The target is a cold-shock protein from unclassified Acidobacteriota, possibly a single domain of it.

Target sequence: MNATIQQMHRDRGTGSLIGEDGKTYTFRRNAVRDGWFHDLSEGATVTFDAAEPHEKLEAVRVRLVRP

Starting nanobody, numbered sequentially along its chain: QVQLQESGGGLVQAGGSLRLSCAASGSISHKNMRTWYRQAPGKQREWVATMFSNGKTIYASSVEGRFTLSRDNAKNTVYLQMNSLKPEDTAVYYCNLVQGETSYWGQGTQVTVSS

Every structure and binding effect we discuss is a computed estimate, untested at the bench.

## Ile58 to leucine

Our baseline, the best design so far, is initially the starting nanobody. We begin in its CDR2 with p.Ile58Leu, where isoleucine rests against the target's Thr4, Gln6 and Ile18.

With this replacement, binding would probably improve greatly, and the mutant becomes the baseline. Leucine keeps Gln6 and Ile18 but loses Thr4, so the contacts alone don't explain the gain. Perhaps branching farther from the backbone fits this stretch of target strands better.

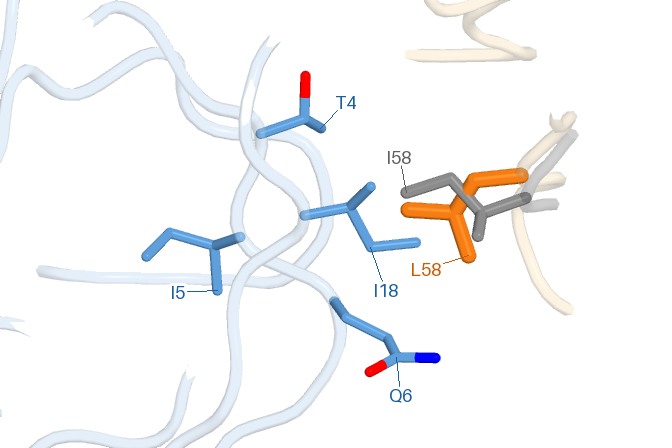
Here is p.Ile58Leu, with the old side chain in gray, the new in orange, and target residues Thr4, Gln6 and Ile18 in blue. These views use one predicted model apiece and draw its polar contacts as dashes; the text follows the consensus of the predictions, so the two can differ.

## Met33 to leucine

Now to CDR1 and p.Met33Leu. The binder's methionine lies against Asn2, Ala3 and Glu20 of the target.

As a result of this replacement, predicted affinity is lost, and we keep methionine. Leucine touches the same residues, so the cause is not obvious. A flexible, unbranched chain may follow this surface more closely.

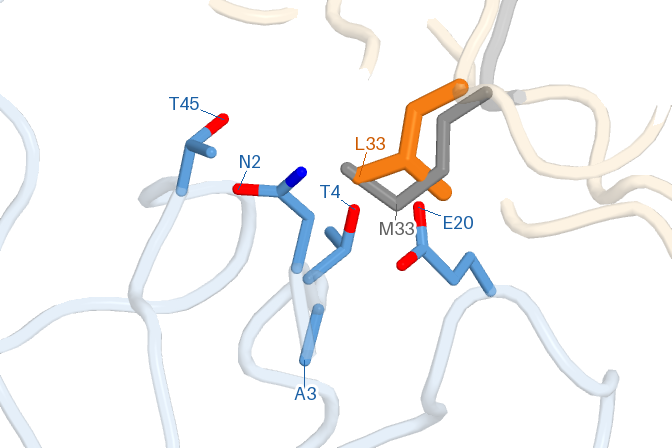
We see p.Met33Leu beside target residues Asn2, Ala3 and Glu20.

## Leu58 to lysine

With p.Leu58Lys, we put a positive charge where the binder's leucine meets the target's Gln6 and Ile18.

The modeled complex seems far more loosely bound, so leucine stays. No reliable binding arrangement emerges. Burying a charge against the target's hydrophobic Ile18 is probably costly.

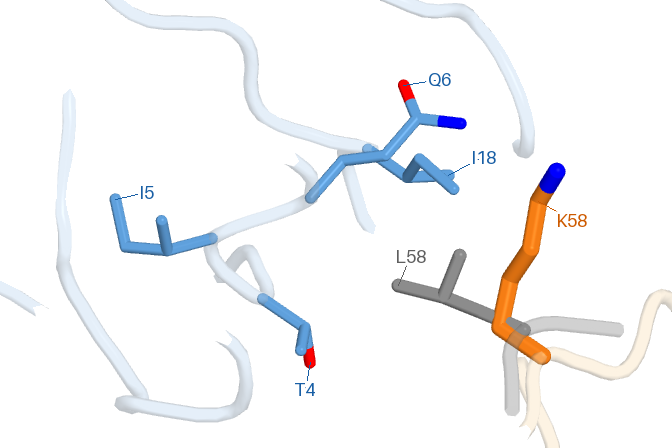
This view shows p.Leu58Lys with target residues Thr4, Gln6 and Ile18.

## Asn54 to histidine

Next is p.Asn54His in CDR2, where asparagine only grazes the target's Asp21 and Gly22.

The predicted change in binding is a decrease, and the baseline stands. Histidine just brushes Asp21 and no longer reaches Gly22. Such faint contacts explain little, though the ring may sit less comfortably by this target loop.

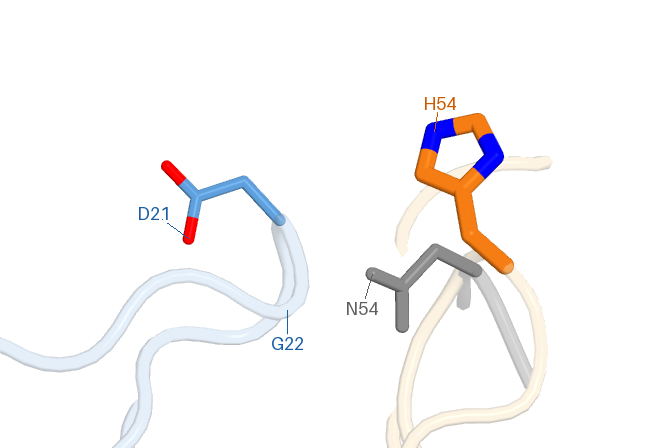
Here p.Asn54His appears next to the target's Asp21 and Gly22.

## Phe52 to asparagine

Also in CDR2, p.Phe52Asn replaces a ring that lies across the target's Thr4, Ile18, Gly19 and Gly22.

Against the baseline, the computed outcome is a large loss, and we retain phenylalanine. The mutant cannot be placed on the target with confidence. Glycines leave backbone exposed for a flat ring to cover, which a small polar amide probably cannot do.

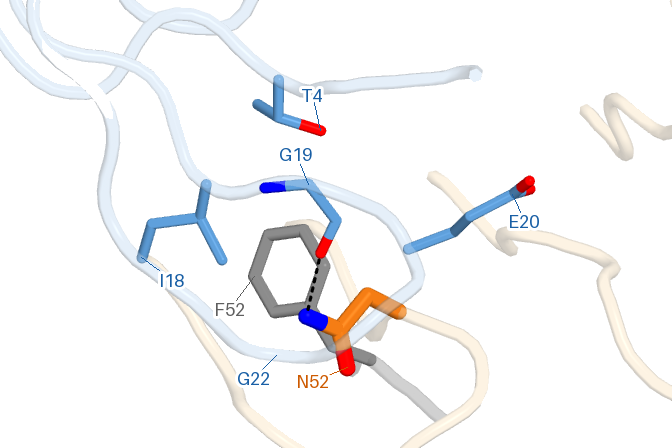
We see p.Phe52Asn with target residues Thr4, Ile18, Gly19 and Gly22.

## Leu58 to histidine

In p.Leu58His, a polar ring replaces the binder's leucine against the target's Gln6 and Ile18.

In terms of predicted binding, this is a long step backward, and we set it aside. The model finds no convincing pose. Together with lysine, this suggests that the site prefers a nonpolar side chain.

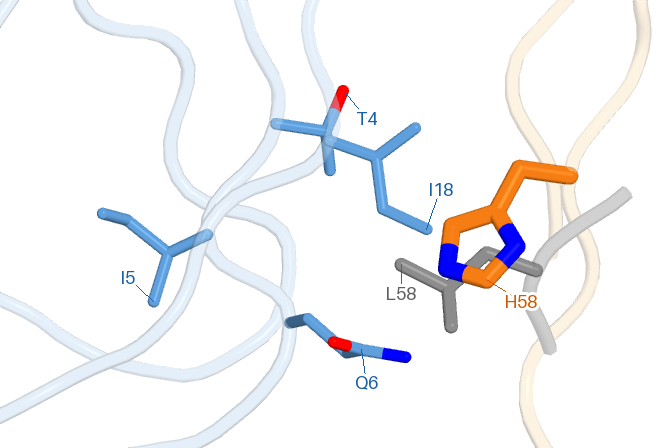
This is p.Leu58His near the target's Thr4, Gln6 and Ile18.

## Val98 to leucine

We move to CDR3 for p.Val98Leu, where valine touches the target's Asn2.

With leucine here, binding would probably improve, and this mutant becomes the baseline, carrying Leu58 along. Leu98 still leans on Asn2. Elsewhere, the binder's Leu58 gains contact with the target's Thr4, and its framework Ser61 gains a backbone hydrogen bond to the target's Glu42. The longer side chain may let the whole nanobody settle more favorably.

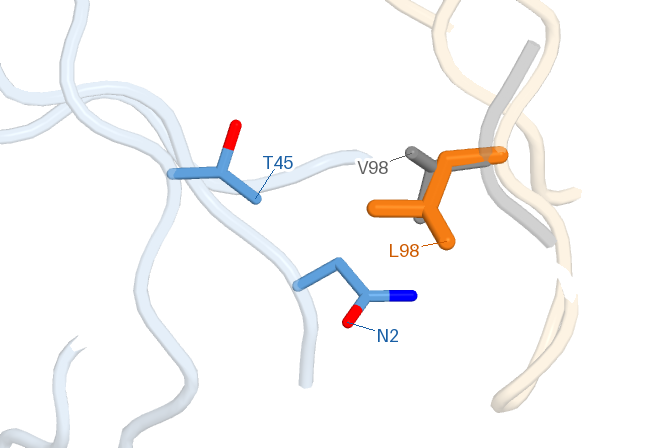
Here is p.Val98Leu with target residues Asn2 and Thr45.

## Phe52 to tyrosine

The replacement p.Phe52Tyr adds a hydroxyl to the binder's ring over the target's Thr4, Ile18, Gly19 and Gly22.

As a result, much predicted affinity is lost, and phenylalanine stays. Tyrosine hydrogen-bonds to Thr4 and still covers Ile18 and Gly19, but loses Gly22. The binder's Ser53 also loses its backbone-to-backbone hydrogen bond with the target's Glu20, and the binder's Asn54 comes off Gly22. Accommodating the hydroxyl probably shifts CDR2, costing more than the new bond returns.

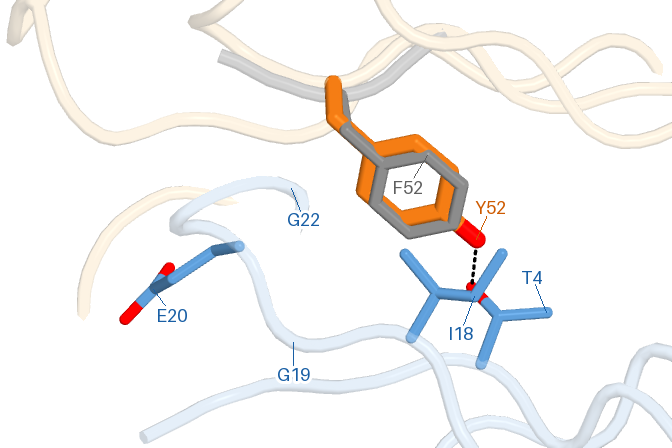
We see p.Phe52Tyr among target residues Thr4, Ile18, Gly19, Glu20 and Gly22.

## Phe52 to leucine

With p.Phe52Leu, an aliphatic side chain replaces the binder's ring against the target's Thr4, Ile18, Gly19 and Gly22.

The modeled complex seems much more loosely bound, and the baseline holds. We get no trustworthy pose. Hydrophobicity alone is apparently insufficient without the ring's broad, flat face.

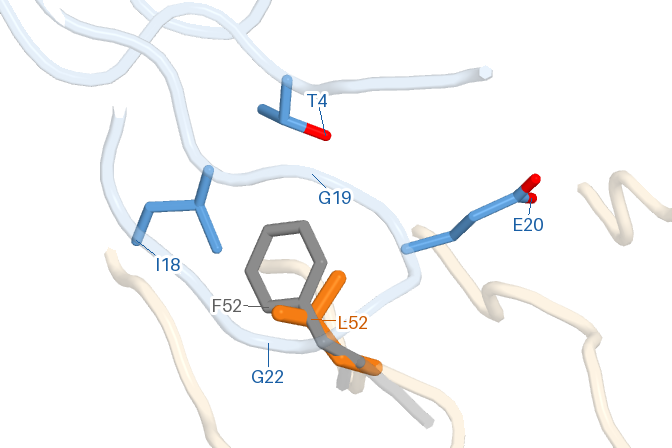
This view places p.Phe52Leu by the target's Thr4, Ile18, Gly19 and Gly22.

## Leu58 to isoleucine

Now p.Leu58Ile restores the binder's original residue, with Leu98 present. The outgoing leucine contacts the target's Thr4, Gln6 and Ile18.

Computed binding decreases, so we keep leucine. Isoleucine has the same partners, but the binder's Phe52 loses the target's Gly22, and its Ser53 loses the backbone-to-backbone bond with Glu20. Branching close to the backbone may nudge the rest of CDR2 out of position.

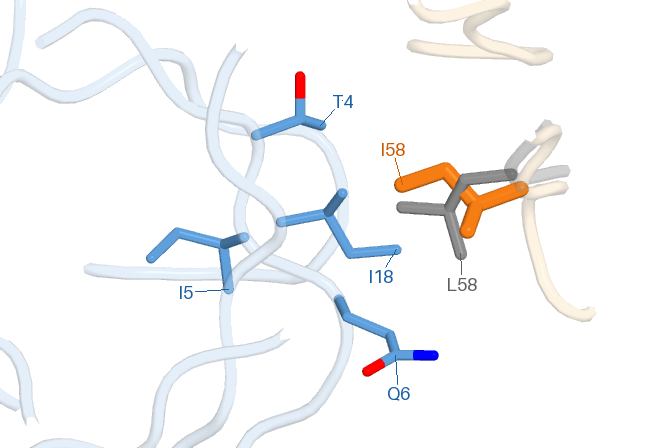
Here p.Leu58Ile is drawn with target residues Thr4, Gln6 and Ile18.

## Leu58 to glutamate

The replacement p.Leu58Glu brings a negative charge to where the binder's leucine meets the target's Thr4, Gln6 and Ile18.

Compared with the baseline, the predicted outcome is a heavy loss, and we discard it. No dependable complex emerges. Since both charges fare badly, the likely problem is burying a polar group against Ile18, whatever its sign.

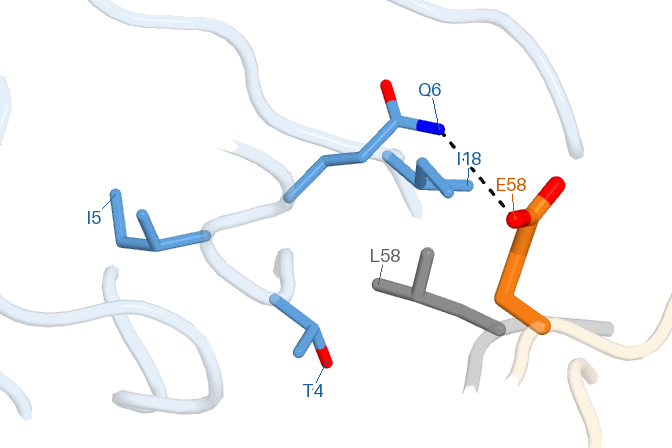
We see p.Leu58Glu facing the target's Thr4, Gln6 and Ile18.

## Phe52 to isoleucine

In p.Phe52Ile, a beta-branched side chain replaces the binder's ring on the target's Thr4, Ile18, Gly19 and Gly22.

For predicted binding, this is a major step backward, and phenylalanine remains. The mutant's placement is uncertain. Like leucine, isoleucine probably lacks the reach and flatness to cover this patch.

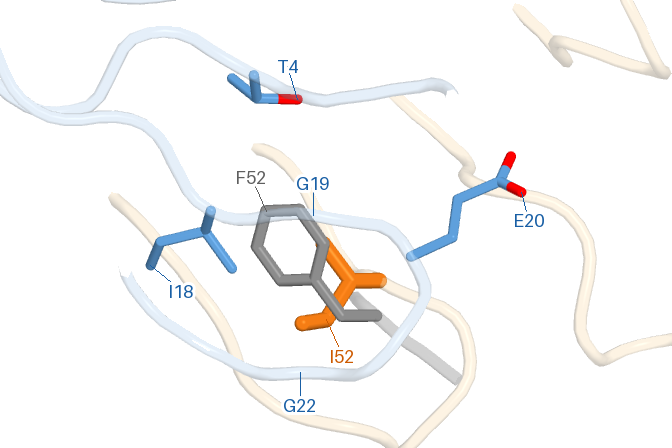
This is p.Phe52Ile with target residues Thr4, Ile18, Gly19 and Gly22.

## Leu98 to arginine

Back in CDR3, p.Leu98Arg replaces the leucine resting on the target's Asn2.

With arginine here, binding would probably be about the same, so the baseline keeps leucine. Arginine lies against Asn2, hydrogen-bonds to it and reaches the target's Val65, while the binder's Leu58 loses the target's Thr4. These changes may roughly cancel, and the position appears to tolerate a charge on a long side chain.

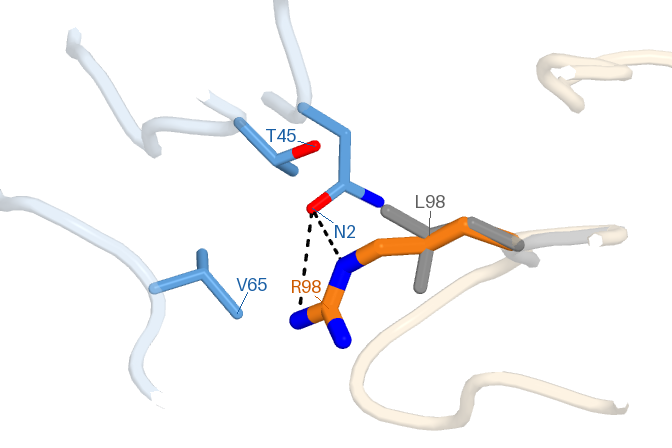
Here is p.Leu98Arg beside the target's Asn2 and Val65.

## Phe52 to serine

With p.Phe52Ser, a small hydroxyl-bearing side chain replaces the binder's ring across the target's Thr4, Ile18, Gly19 and Gly22.

Predicted affinity falls sharply as a result, and the baseline is unchanged. The model settles on no credible arrangement. Serine presumably leaves most of this surface uncovered.

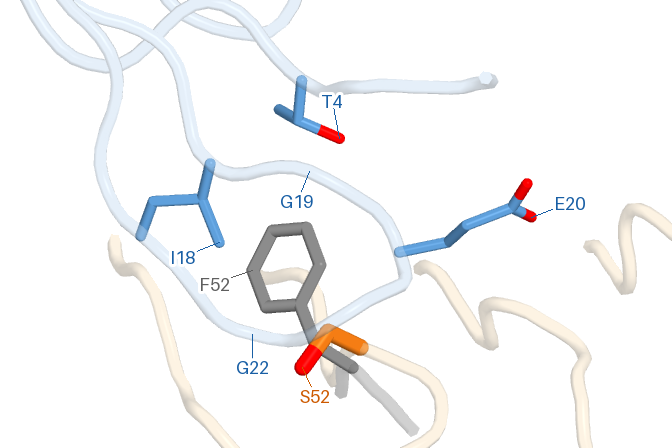
We see p.Phe52Ser near target residues Thr4, Ile18, Gly19 and Gly22.

## Gly100 to asparagine

The replacement p.Gly100Asn adds a side chain in CDR3, where the glycine backbone hydrogen-bonds to the target's Asn2.

The modeled complex seems more loosely bound, so glycine stays. The hydrogen bond disappears, and asparagine makes only glancing contact with Asn2. Glycine's small size or flexibility probably lets the loop come close enough to bond.

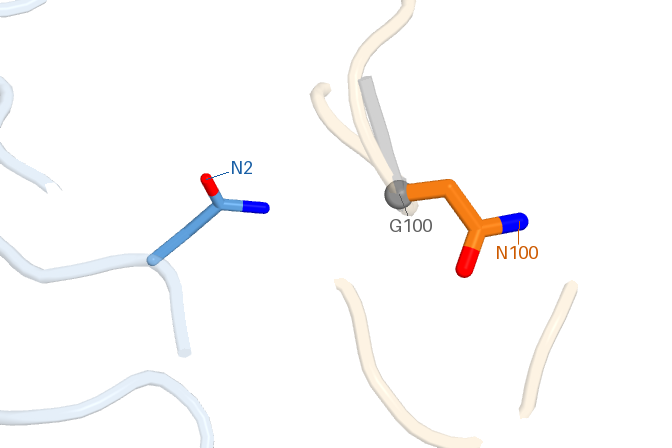
This view shows p.Gly100Asn and the target's Asn2.

## Met33 to serine

In CDR1, p.Met33Ser shortens the side chain lying against the target's Asn2, Ala3 and Glu20.

The predicted change in binding is a large decrease, and we keep methionine. No pose earns confidence. Leucine kept these contacts and cost less, suggesting that nonpolar bulk matters here and shape refines the fit.

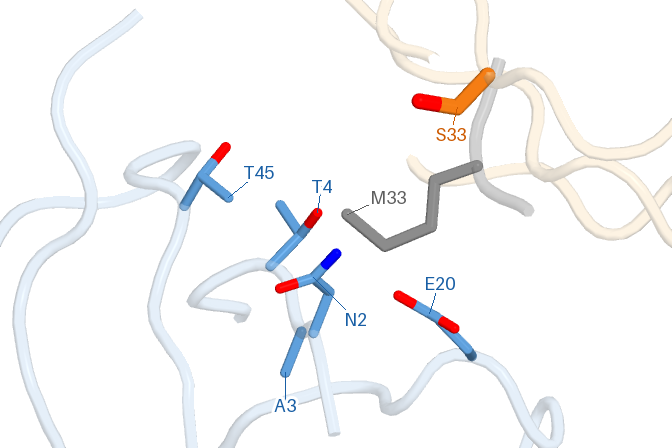
Here p.Met33Ser appears with target residues Asn2, Ala3 and Glu20.

## The design and its target

Our best design combines p.Ile58Leu and p.Val98Leu. Its interface is modeled with confidence, and it is predicted to bind far better than the starting nanobody.

Final sequence: QVQLQESGGGLVQAGGSLRLSCAASGSISHKNMRTWYRQAPGKQREWVATMFSNGKTLYASSVEGRFTLSRDNAKNTVYLQMNSLKPEDTAVYYCNLLQGETSYWGQGTQVTVSS

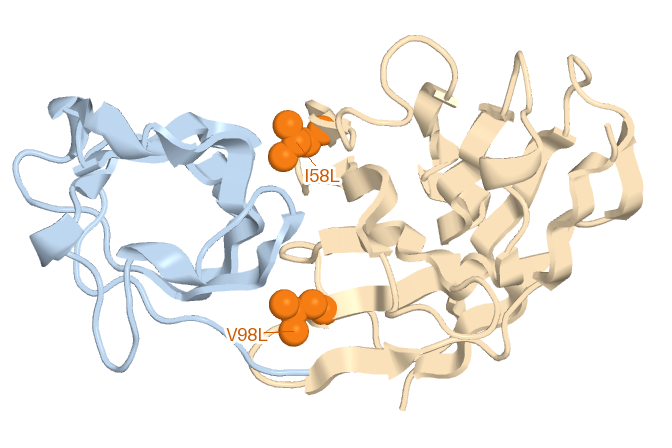
In the whole final complex, the target is pale blue, the binder pale orange, and the changed side chains, Leu58 and Leu98, are orange spheres.

So what does this target want? The predictions favor closely fitted nonpolar side chains at three binder positions: Phe52 over the target's Ile18, Gly19 and Gly22, Leu58 against Thr4, Gln6 and Ile18, and Met33 along Asn2, Ala3 and Glu20. Near the target's Asn2, they favor leucine or arginine over valine at binder position 98, and glycine at 100 for its backbone hydrogen bond.

Around these, the binder's Ser53, Lys56 and Ser61 hydrogen-bond to the target's Glu20, Thr24 and Glu42, respectively. Its Lys31 rests on Glu20, and its Trp47 on Thr4, Glu42 and Gly43. None of these five binder residues is varied here, so their importance is untested.

The predictions argue against polar or charged residues at binder position 58, a shorter or branched side chain at 33, histidine at 54, and every alternative tried at 52, even tyrosine. Above all, they favor preserving the fit of CDR2, even when a replacement offers an extra hydrogen bond.